Let us begin on the surface of the target, the human protein SPO16 homolog. The patch our nanobody covers is built around a stretch of beta strand, with loops and helices on either side, and it offers a mix of exposed backbone, charged side chains and hydrophobic ones.

Here is the target sequence: MAESGKEKIKWTTTIIISSSLKSYEVATALENRSHKVRYSDSVENGSIIFSLSGVAFLLMDTKECLLSTEEIFLAKIEKFINIHQNSFLVLSAALHGPEEWKLMFRIQQRFLGCNLRILPVHNTVNAINLMCTIAKTTSKPYIDSICYRMITAKAYIIEQSPVWKTLQKIKLNSDSVNPN

And here is the starting nanobody: AVQLQASGGGFVQPGGSLRLSCAASGFSFSSYAMGWFRQAPGKEREFVSAISNSGESTEYADSVKGRFTISRDNSKNTVYLQMNSLRAEDTATYYCAKDSYEYLYTKEEDDYDYWGQGTQVTVSS

Numbering is sequential along each chain and follows no antibody scheme. Every structure and binding outcome here is a computed prediction, with no experiment behind it.

At the start, the binder's CDR2 loop gathers around the target's Asp41, with hydrogen bonds from Ser52, Ser54 and Ser57. In CDR3, Tyr105 pairs its backbone with the target's Tyr39, and Asp111 forms salt bridges with the target's Lys36 and Arg38. Each mutant is made from the best design so far, the current lead, and compared with it.

Per the model, our first mutant, S52N/S54L, probably impairs recognition of the target severely. Both serines hydrogen bond to the target's Asp41, and the mutant has no reliable bound position. Larger side chains may not fit around that carboxylate, though we cannot blame either substitution alone.

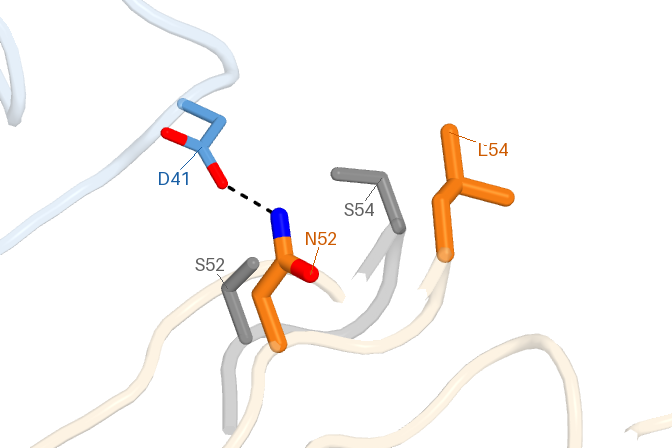
S52N/S54L beside the target's Asp41, with old side chains in gray, new ones in orange and target residues in blue. These views use one predicted model apiece and draw its polar contacts as dashes; only those that persist from model to model count as bonds in the text.

The mutant S100V comes out at about parity in predicted affinity. Neither serine nor valine keeps hold of the target from this CDR3 position. Elsewhere, the binder's Glu102 gains a salt bridge to the target's Lys169, while its Glu59 loses one to the target's Lys22. Such changes may cancel, and we keep the starting design.

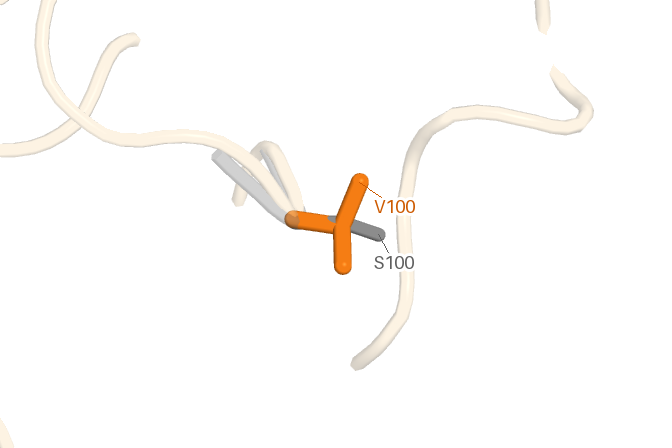
S100V, with the old binder laid onto the new pose and no target residue near enough to draw.

After S100N/Y103T, modelled binding moves sharply downward. In the current lead, Tyr103 makes a backbone hydrogen bond to the target's Ser40, whereas the mutant cannot be placed with confidence. Threonine could in principle make the same bond, so the contacts do not explain this loss.

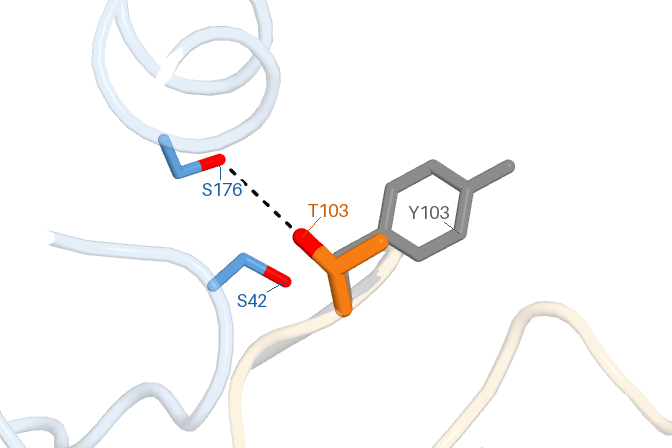
Y103T near the target's Ser42 and Ser176, with the old binder laid onto the new pose.

Predicted affinity after E56R/S100T is improved. Glu56 in CDR2 holds a negative charge close to the target's Asp41. Arginine instead forms a salt bridge with that aspartate, rests against it and hydrogen bonds to its backbone. The pose shifts, and the binder's Tyr105 loses contacts with the target's Ser19 and Lys22. Since Thr100 makes no lasting contact here, the charge reversal is the likelier cause, although it is not tested alone. Both substitutions go forward in the new lead.

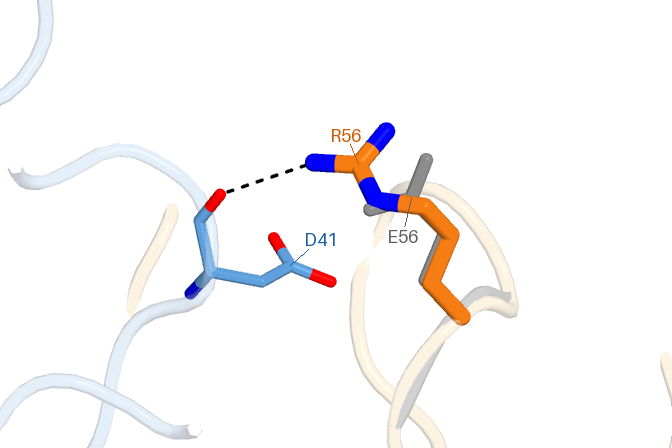
E56R beside the target's Asp41, with the old binder laid onto the new pose.

Introduced into this binder, D111W is a predicted setback. The CDR3 aspartate bridges the target's Lys36 and Arg38, while tryptophan lies against the target's Thr14, Arg38 and Cys147 in a shifted pose. The binder's Asp99 picks up a salt bridge to that arginine, but the new contacts apparently cannot replace one well-placed carboxylate. Asp111 stays.

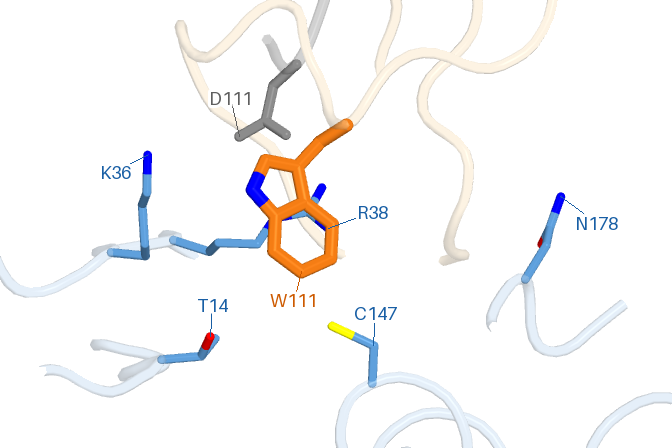
D111W among the target's Thr14, Lys36, Arg38, Cys147 and Asn178.

According to the model, T106V probably does great harm to recognition. Thr106 in CDR3 only grazes the target's Val37, yet with valine no dependable pose emerges. That faint contact explains little. Because the two side chains are nearly the same shape, we may suspect that the hydroxyl matters.

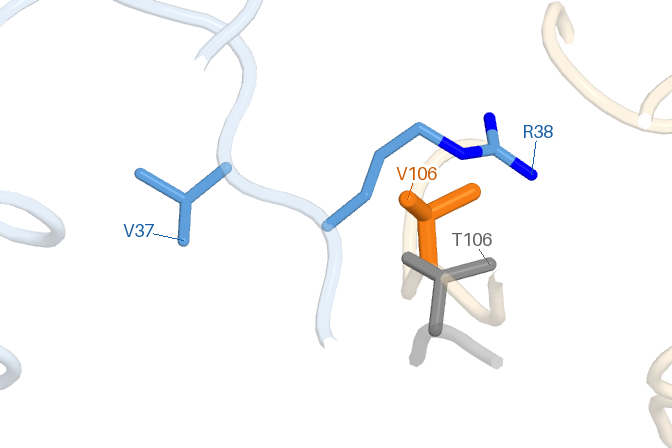
T106V near the target's Val37 and Arg38.

The mutant E59Y gives a gain in predicted affinity. In the current lead, Glu59 of CDR2 simply leans on the target's Lys22. Tyrosine keeps that contact, adds packing against the target's Tyr39 and hydrogen bonds to its Glu31, so a ring with a polar tip seems to suit this spot. The binder's Tyr105 also recovers its hydrogen bond to Ser19 and its contact with Lys22 on the target, although the binder's Thr58 loses a backbone bond to that lysine. This becomes the current lead.

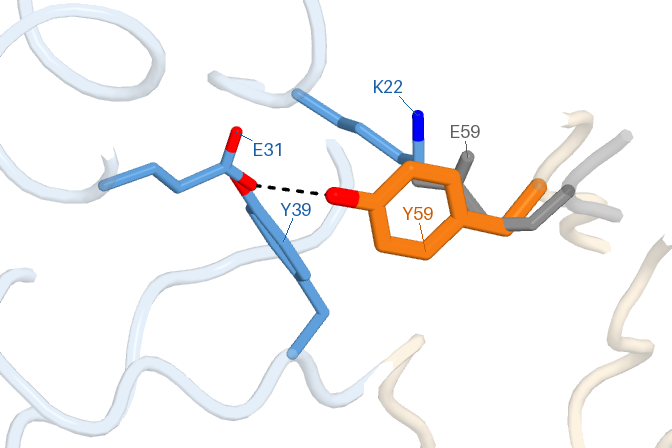
E59Y with the target's Lys22, Glu31 and Tyr39.

With T106Y/E108T, computed binding falls far below the current lead. Thr106 now hydrogen bonds to the backbone of the target's Val37, while Glu108 has no regular partner. The mutant finds no convincing pose. The substitutions are not separated, but this and the valine result both fit a need for a small hydroxyl-bearing residue at 106.

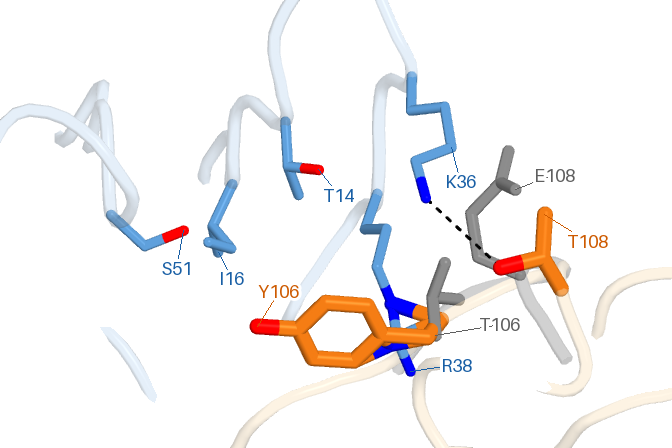
T106Y/E108T near the target's Thr14, Ile16, Lys36, Arg38 and Ser51, with the old binder laid onto the new pose.

Expected affinity after S57Y is greatly reduced. Ser57 in CDR2 hydrogen bonds to both Ser19 and Asp41 of the target, and with tyrosine the binder's placement becomes uncertain. Tyrosine has a hydroxyl too, but presumably carries it too far out to link those partners.

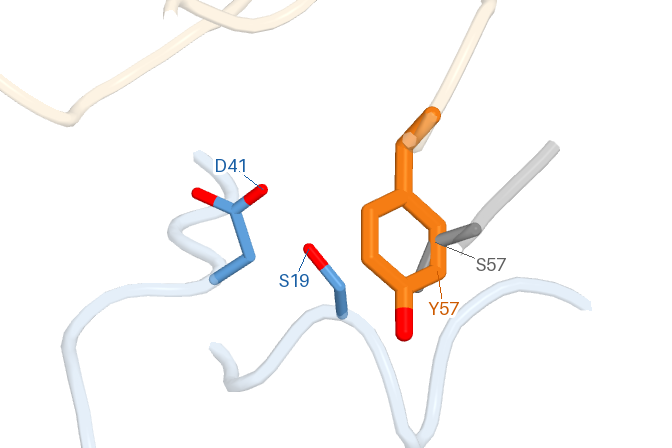
S57Y with the target's Ser19 and Asp41.

In this binder, Y101W/E108A is a setback for modelled binding. Tyr101 in CDR3 rests on the target's Arg38, whereas tryptophan lies along the target's helix at Thr166, Lys169, Ile170 and Asn173. Position 108 has no stable contact before or after. Meanwhile, the binder loses Arg56's packing on the target's Asp41 and Tyr103's backbone bond to the target's Ser40. Those losses may outweigh the new contacts, and we carry neither substitution forward.

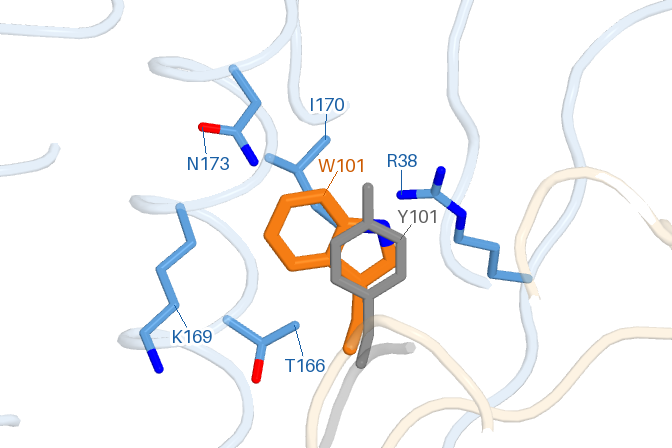
Y101W with the target's Arg38, Thr166, Lys169, Ile170 and Asn173.

Per the model, Y103I/E108Y probably enhances recognition of the target. Ile103 keeps the backbone bond to the target's Ser40 and nestles against its Ser42, Pro162, Val163 and Thr166. Tyr108, replacing an unengaged glutamate, covers the target's Lys36 and Val37 and hydrogen bonds to the Val37 backbone. Either could account for the gain on this evidence, and both join the current lead.

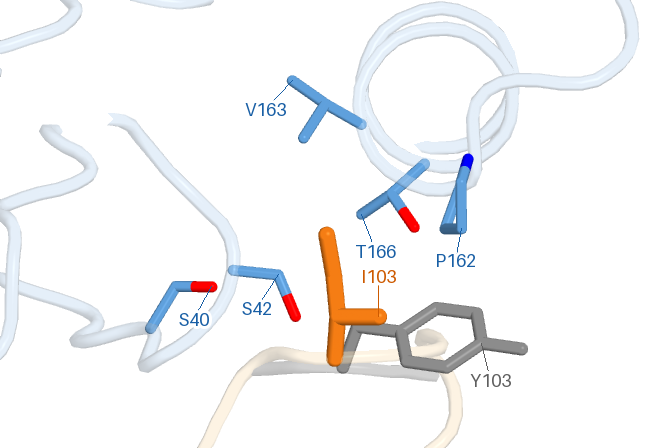
Y103I among the target's Ser40, Ser42, Pro162, Val163 and Thr166.

The mutant L104D/Y105L brings a large loss of predicted affinity. Leu104 sits against the target's Ile16, Arg38 and Thr166. Tyr105, besides its backbone pairing, touches the target's Lys22, Tyr39 and Ser40 and hydrogen bonds to its Ser19. No trustworthy pose remains after the change. Putting a charge beside hydrophobic surface and removing a well-connected ring could each be costly.

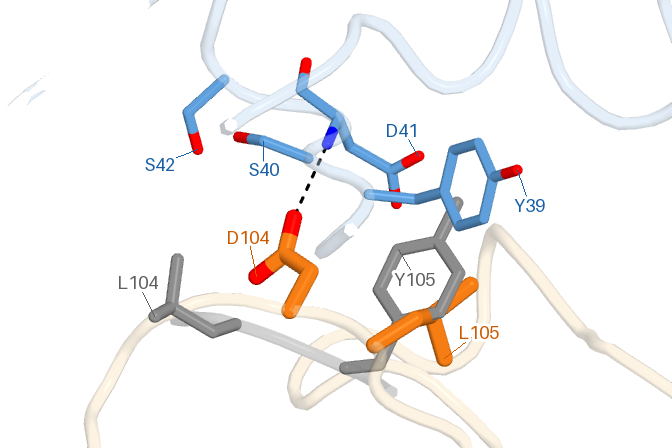
L104D/Y105L near the target's Tyr39, Ser40, Asp41 and Ser42, with the old binder laid onto the new pose.

After L104V, modelled binding moves neither up nor down to any real extent. Valine still reaches the target's Ile16 and Arg38, though no longer its Thr166, and the binder's Tyr108 gains a hydrogen bond to the backbone of the target's His35. A smaller hydrophobic residue appears sufficient, but the current lead keeps leucine.

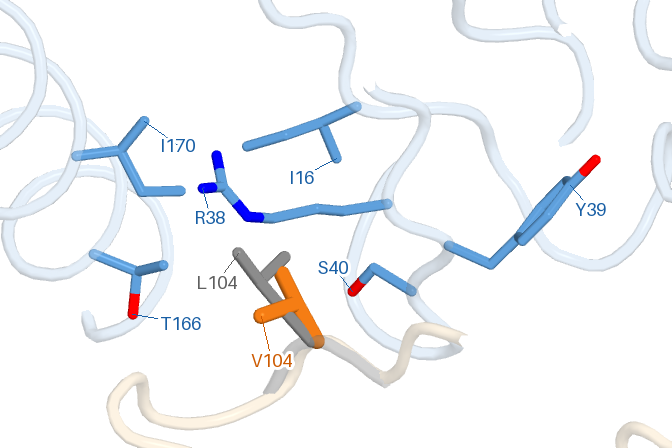
L104V with the target's Ile16, Arg38, Tyr39, Ser40, Thr166 and Ile170.

Predicted affinity after I103Y is essentially unchanged. Restoring tyrosine preserves the backbone bond to the target's Ser40 and gives up isoleucine's packing. That packing therefore seems dispensable, which points to Tyr108 as the main source of the gain from Y103I/E108Y. The current lead retains Ile103.

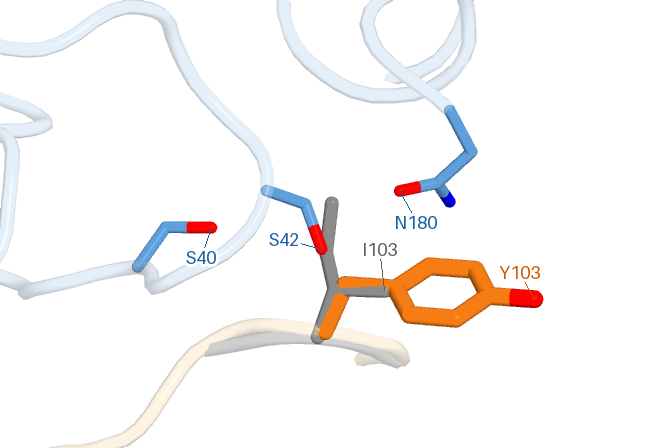
I103Y near the target's Ser40, Ser42 and Asn180, with the old binder laid onto the new pose.

The best design of the series, then, carries E56R/E59Y/S100T/Y103I/E108Y. Its predicted binding is far better than that of the start, and its interface is modelled with confidence.

Here is its sequence: AVQLQASGGGFVQPGGSLRLSCAASGFSFSSYAMGWFRQAPGKEREFVSAISNSGRSTYYADSVKGRFTISRDNSKNTVYLQMNSLRAEDTATYYCAKDTYEILYTKYEDDYDYWGQGTQVTVSS

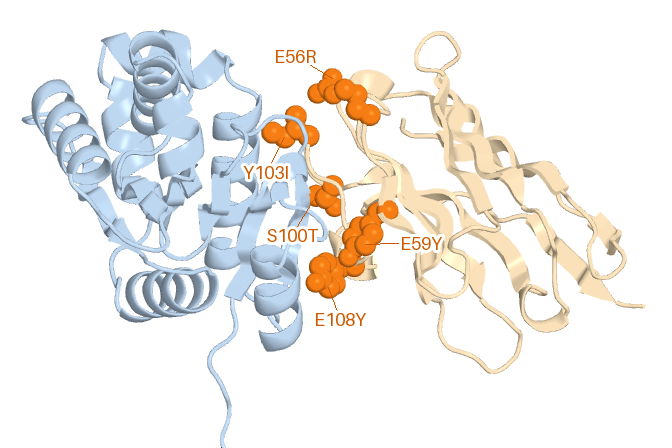
The whole final complex, with the target in pale blue, the binder in pale orange and the side chains that differ from the start as orange spheres.

So what does this target want from a binder? In CDR2, the predictions favor small hydrogen-bonding side chains at 52, 54 and 57 around the target's Asp41, and probably a positive charge in place of a negative one at 56. They favor tyrosine at 59, against the target's Lys22 and Tyr39.

In CDR3, they favor following the target's strand, with a backbone bond from isoleucine or tyrosine at 103, a hydrophobic leucine or valine at 104, tyrosine at 105 and threonine at 106. Tyrosine at 108 covers the target's Lys36 and Val37, and aspartate at 111 pairs with its Lys36 and Arg38. The predictions argue against crowding the CDR2 serines, replacing Thr106 or disrupting 104 and 105 together, and against adding a bulky tryptophan at the expense of existing salt bridges or backbone hydrogen bonds.